Editing a nanobody against a bacterial TfoX N-terminal domain protein

The starting design is a 126-residue nanobody that sets all three CDR loops against strands and loops of a bacterial TfoX N-terminal domain-containing protein. Every structure and binding outcome here comes from computation rather than measurement.

Target: MSRQFADHICDVLSPLGPVTARAMFGGFGIYLDGLMFGLIAWDTLFLKADDGNRAMFEDAGAARFKPWEDRPMTMPYWEVPADVLEDGAQLCAWGRAAFDAALRTRKPKSKRTGKGRR

Starting design: QVQLQESGGGLVMTGGSLRLSCAVSGRTFSIFAVAWFRQAPGKEREFVSGMSLVLGGTYSADSVKDRFTISRDKTKNTVYLQMNSLKPEDTAVYYCAAIEDPERPGPTQAGVYDYWGQGTQVTVSS

Numbering is sequential along each chain, with no antibody scheme. Binder residues Ala33, Phe47, Ser52, Tyr59 and Pro107 surround the target's loop residue Phe25. In CDR2, Val54 and Leu55 rest on a hydrophobic patch around target Phe65. In CDR3, Pro102 meets target Met75, and Glu103 forms a salt bridge with target Lys48.

The first mutant changes serine 30 to aspartate and leucine 55 to isoleucine and, compared with the start, is predicted to reduce affinity. Position 30 in CDR1 stays peripheral. Ile55 gains target Leu39 and Ala41 but gives up target Phe65, possibly a poor exchange, though either edit could be responsible.

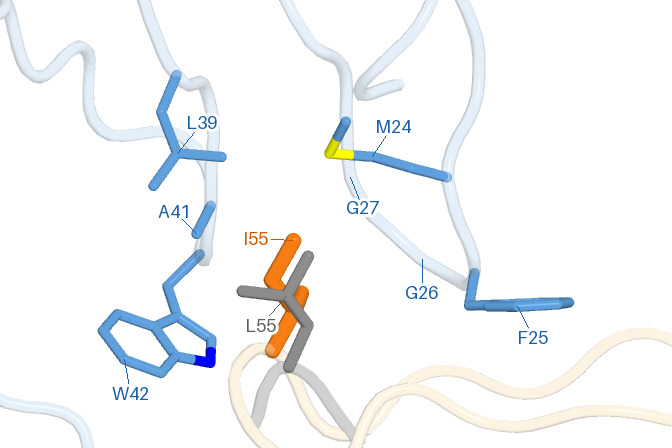
Leucine 55 to isoleucine near target Met24, Leu39 and Ala41, with the old side chain gray, the new one orange and target residues blue. These views use one predicted model apiece and draw its polar contacts as dashes; a bond that most other predictions lack is treated as absent in the text.

I'd call glycine 50 to threonine with alanine 110 to tyrosine a heavy loser for predicted binding. Gly50 in CDR2 grazes target Phe25, while Ala110 in CDR3 has no steady partner. The mutant cannot be placed reliably, so crowding of the target ring is only a guess.

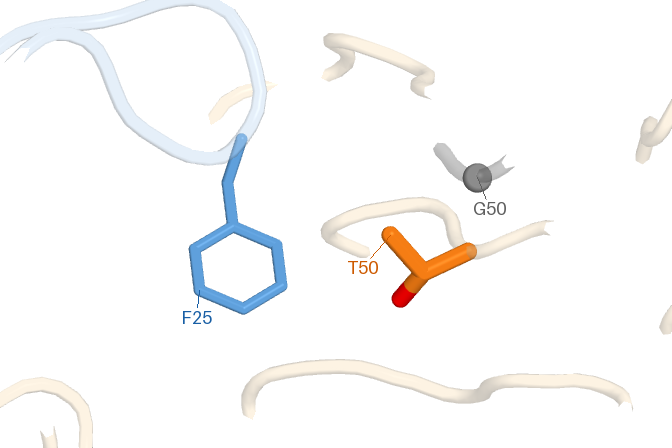
Glycine 50 to threonine beside target Phe25.

Following leucine 53 to tryptophan and aspartate 114 to asparagine, the binder is expected to hold less tightly. The large CDR2 ring only brushes target Trp68 and Arg71. In CDR3, Asn114 loses a faint contact with target Lys115, and perhaps some charge attraction.

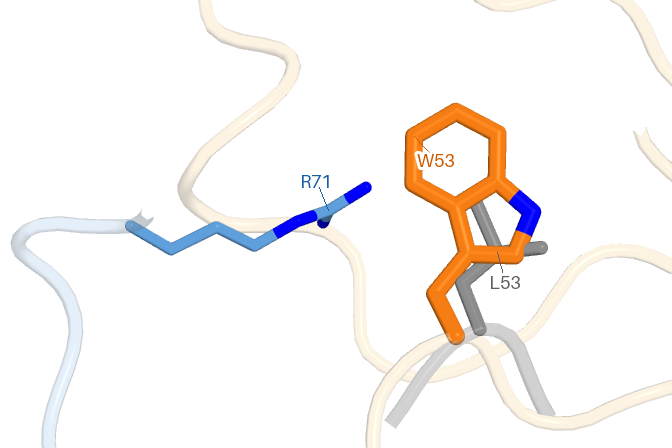
Leucine 53 to tryptophan beside target Arg71.

With proline 107 to glutamine, predicted binding is improved. This CDR3 residue still lies against target Phe25, but now also hydrogen-bonds to its backbone and reaches target Met24. Glutamine's length and hydrogen-bonding ability apparently outweigh the loss of binder Gly57's backbone bond to target Phe25. This mutant becomes the working design, on which further edits are made.

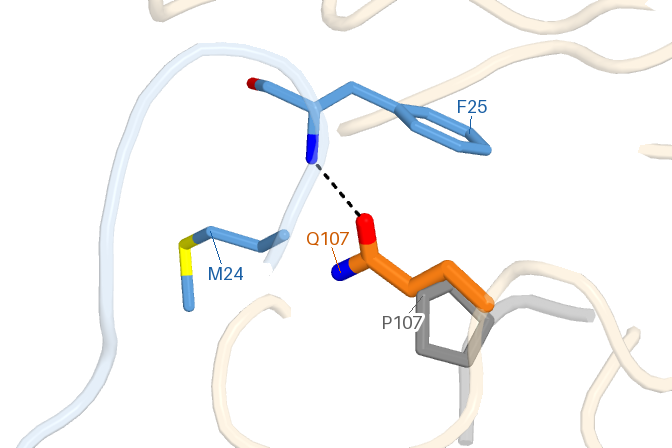
Proline 107 to glutamine with target Met24 and Phe25.

With glycine 57 to valine applied, modelled binding is sharply reduced. Gly57 in CDR2 lies close to target Phe25 and Gly26, where a branched side chain may not fit, but no dependable pose emerges to confirm this.

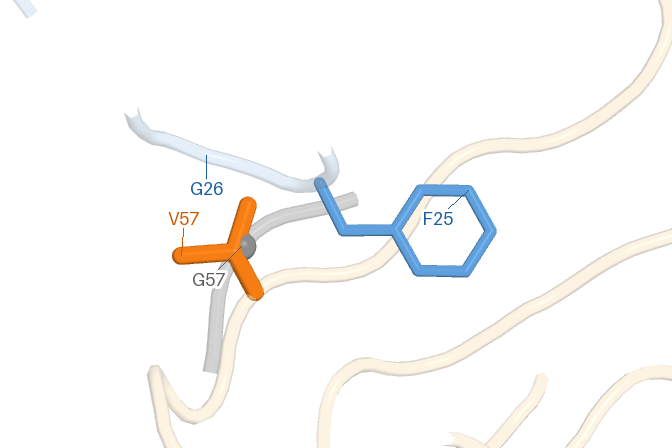
Glycine 57 to valine beside target Phe25 and Gly26.

Changing proline 102 to methionine and glutamine 109 to threonine is predicted to enhance affinity over the working design. Where proline meets only target Met75, the long, flexible methionine adds target Met24, Met36 and Tyr77. Position 109, also in CDR3, has no steady contact either way, so better hydrophobic filling is the likely explanation, though it is not isolated. Both edits are kept.

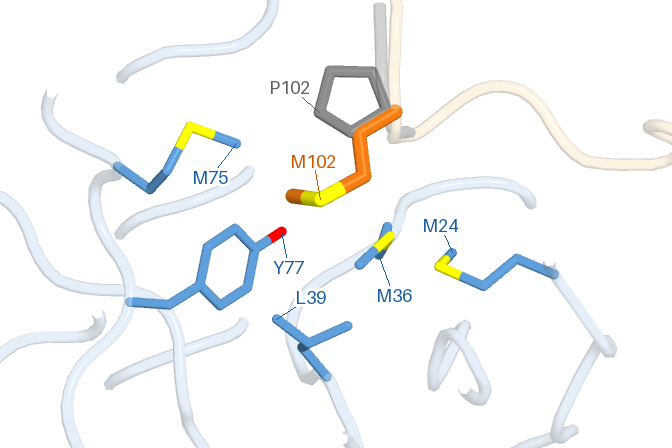
Proline 102 to methionine among target Met24, Met36, Met75 and Tyr77.

I'd call valine 54 to isoleucine with methionine 102 to isoleucine a predicted loser. Ile54 loses its packing against target Trp68, and the shorter Ile102 trades target Met36 and Tyr77 for Leu39. Either loss of aromatic contact could matter.

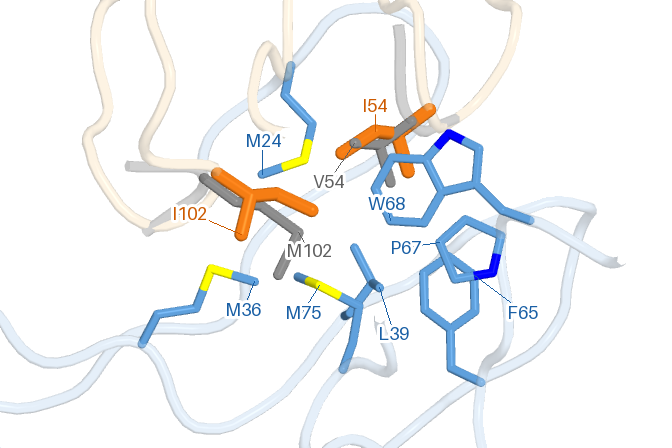
Valine 54 and methionine 102, each changed to isoleucine, near target Met36, Phe65, Trp68 and Met75.

After valine 54 to arginine and tyrosine 113 to leucine, the nanobody is expected to bind far less tightly. Arg54 brings charge to a hydrophobic patch and loses target Phe65. In CDR3, Leu113 gives up a light touch on target Phe25, and Met102 slips off target Met24.

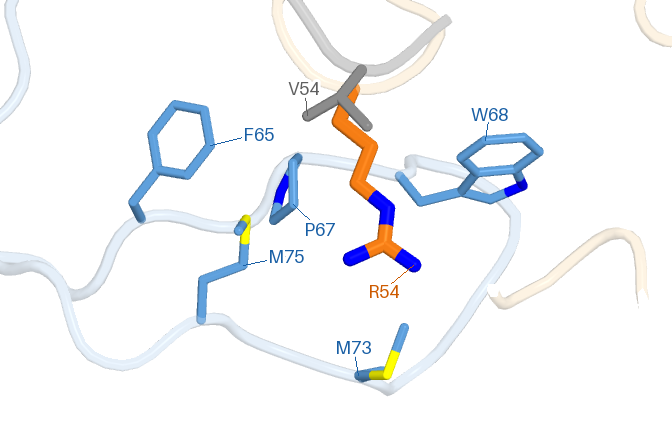
Valine 54 to arginine near target Phe65, Pro67 and Trp68.

Under methionine 102 to isoleucine alone, computed binding is impaired. Isoleucine keeps target Met24 and Met75 but loses target Met36 and Tyr77, suggesting that methionine's reach matters in this design.

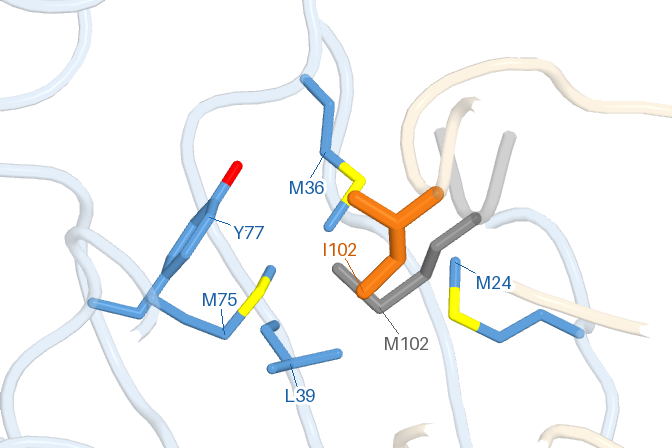
Methionine 102 to isoleucine among target Met24, Met36, Met75 and Tyr77.

With serine 52 to aspartate applied, predicted binding is greatly reduced. Ser52 in CDR2 lines the pocket for target Phe25. Burying a carboxylate against that ring would probably be costly, although the mutant's placement is too uncertain to tell.

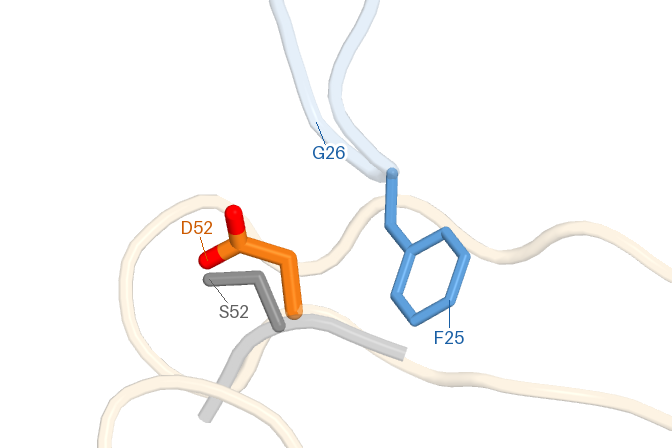
Serine 52 to aspartate beside target Phe25 and Gly26.

Changing phenylalanine 29 to glutamine and tyrosine 113 to serine is predicted to lower affinity. Phe29 in CDR1 has no steady contact in the working design, whereas Gln29 meets target Pro72 and makes a backbone hydrogen bond to target Arg71. These gains do not explain the result, but Ser113's loss of a glancing contact with target Phe25 may contribute.

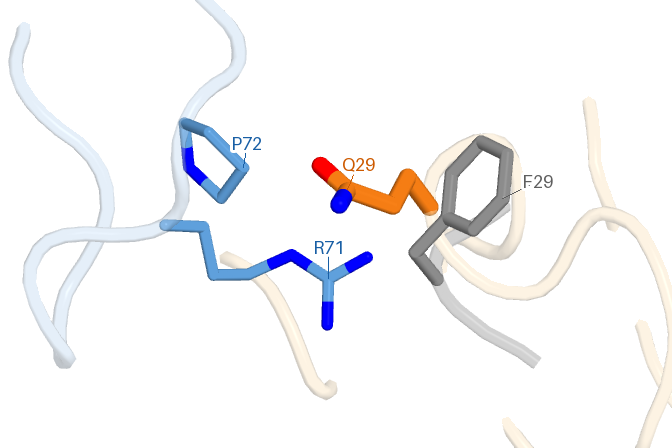
Phenylalanine 29 to glutamine with target Arg71 and Pro72.

I'd rate alanine 35 to isoleucine with threonine 108 to isoleucine a loser for modelled binding. Ile35 in CDR1 now reaches target Phe25, while position 108 in CDR3 leaves it. Binder Gln107 loses both its hydrogen bond to that residue and its contact with target Met24, so the added bulk may disturb an existing fit.

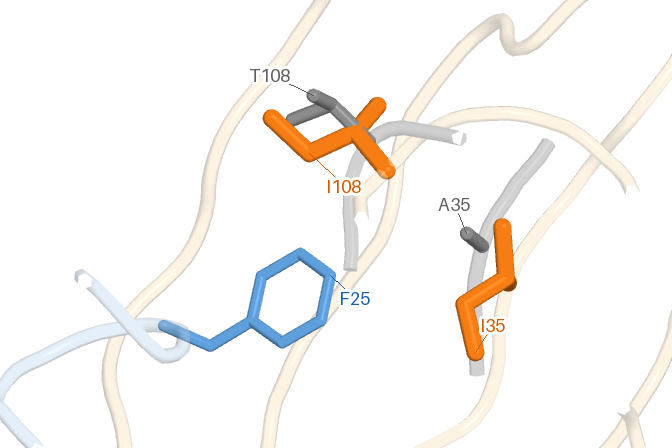
Alanine 35 and threonine 108, each changed to isoleucine, with target Phe25.

Following leucine 53 to arginine and glutamate 103 to leucine, the binder is expected to hold much less tightly. No trustworthy pose results. Leucine cannot reproduce Glu103's salt bridge to target Lys48 or its side-chain hydrogen bond to target Tyr77, a plausible cause, though Arg53 may share the blame.

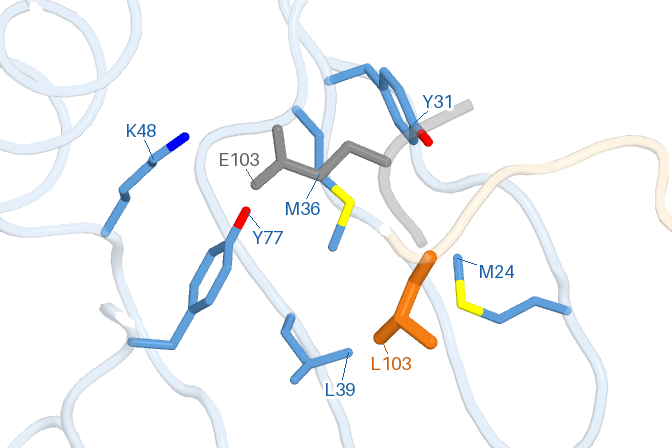
Glutamate 103 to leucine near target Tyr31, Lys48 and Tyr77.

Under leucine 53 to phenylalanine and arginine 104 to tyrosine, predicted binding is severely impaired. Phe53 gains a backbone hydrogen bond to target Trp68, and CDR3 position 104 goes from skimming target Tyr31 to resting on target Lys109. The contacts leave the drop unexplained.

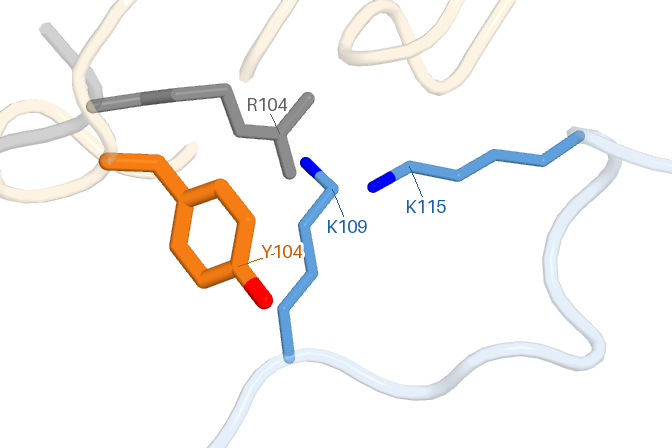
Arginine 104 to tyrosine with target Lys109 and Lys115.

With phenylalanine 32 to glycine and methionine 102 to isoleucine applied, computed binding is enhanced. Ile102 retains only target Met75, and position 32 in CDR1 is marginal before and after. Elsewhere, binder Phe29, Lys74 and Glu103 gain packing against target Pro72, Glu69 and Tyr77 respectively, while binder Val54 leaves target Pro67. Since Ile102 alone is unfavorable, Gly32 makes the difference, perhaps by letting the loops resettle. Both edits join the working design.

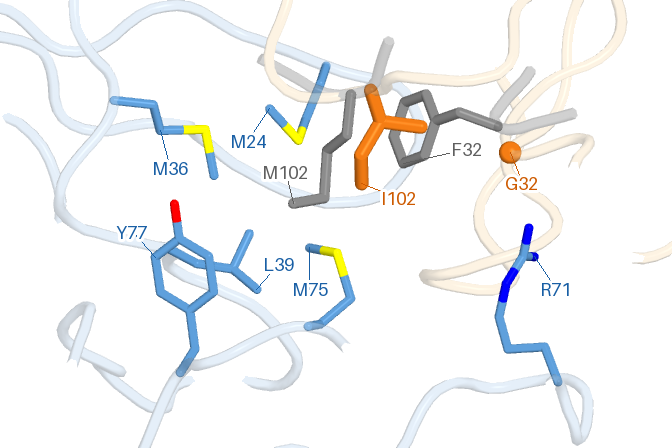
Phenylalanine 32 to glycine and methionine 102 to isoleucine near target Met24, Arg71 and Met75.

Changing valine 54 to isoleucine and leucine 55 to phenylalanine is predicted to cut affinity steeply. Ile54 keeps valine's contacts and adds target Met73. Phe55 loses target Gly26 and the backbone hydrogen bond to target Trp42, suggesting that a rigid ring fits poorly here.

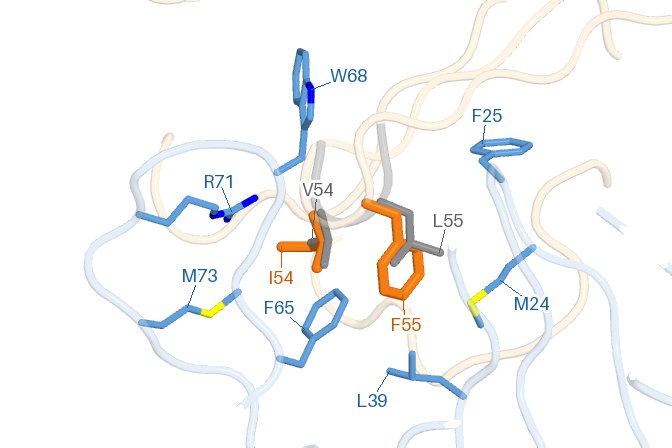
Valine 54 to isoleucine and leucine 55 to phenylalanine near target Met24, Leu39, Phe65 and Met73.

I'd call phenylalanine 29 to tyrosine with valine 54 to isoleucine a loser for predicted binding. Position 54 keeps its partners, but Tyr29 loses target Pro72 and the backbone bond to target Arg71. Binder Leu55 also loses its bond to target Trp42, so both loops may be less well seated.

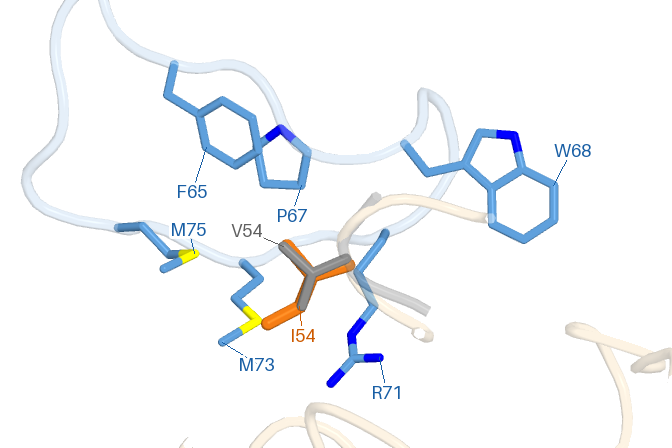
Valine 54 to isoleucine near target Phe65, Trp68 and Met75.

Following valine 54 to isoleucine and alanine 110 to proline, the nanobody is expected to bind about as tightly as the working design. Ile54 keeps target Phe65 and Trp68 while exchanging target Met75 for Pro67 and Arg71, apparently an even trade. Position 110 stays out of contact. Neither edit is kept.

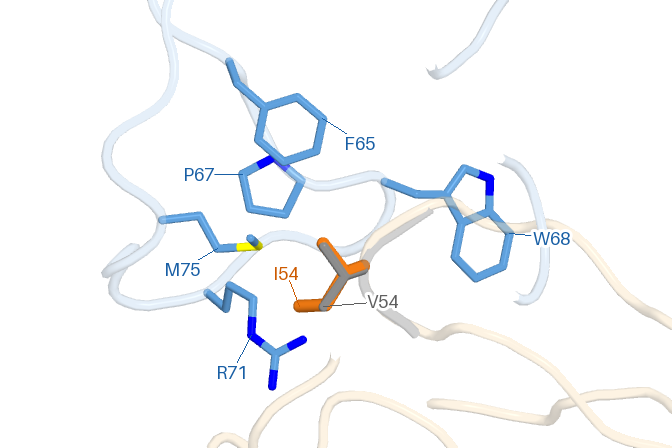
Valine 54 to isoleucine near target Phe65, Pro67 and Arg71.

The best design overall carries phenylalanine 32 to glycine, proline 102 to isoleucine, proline 107 to glutamine and glutamine 109 to threonine. It is predicted to bind far better than the start, with a confidently modelled interface.

Final design: QVQLQESGGGLVMTGGSLRLSCAVSGRTFSIGAVAWFRQAPGKEREFVSGMSLVLGGTYSADSVKDRFTISRDKTKNTVYLQMNSLKPEDTAVYYCAAIEDIERPGQTTAGVYDYWGQGTQVTVSS

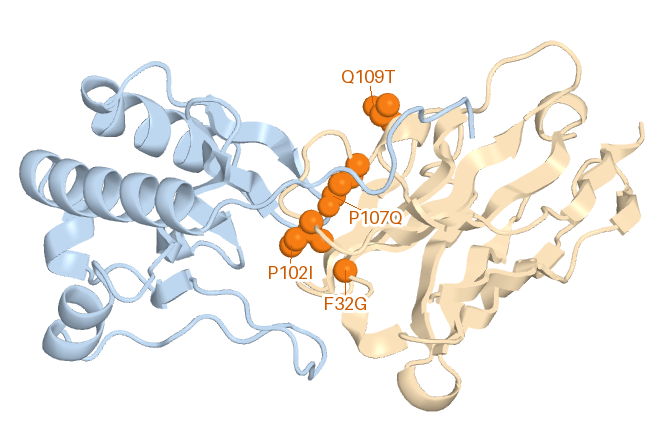
The final complex, with the target pale blue, the binder pale orange and side chains that differ from the start as orange spheres.

The predictions favor a binder that encloses target Phe25 in an uncharged pocket, built from small Ala33, Ala35 and Ser52, aromatic Phe47 and Tyr59, and a Gln107 that bonds to the target backbone. They favor aliphatic side chains at binder positions 54 and 55 against target Phe65, and Glu103 facing target Lys48 and Tyr77. Binder position 102 suits a hydrophobic side chain against target Met75: methionine beats isoleucine while Phe32 is present, but isoleucine paired with Gly32 does better still.

The clearest things to avoid in the binder, by these predictions, are aspartate at 52 and valine in place of Gly57. Paired edits also caution against enlarging Gly50, placing charge at 54 or a ring at 55, and replacing Leu53, Glu103 or Tyr113.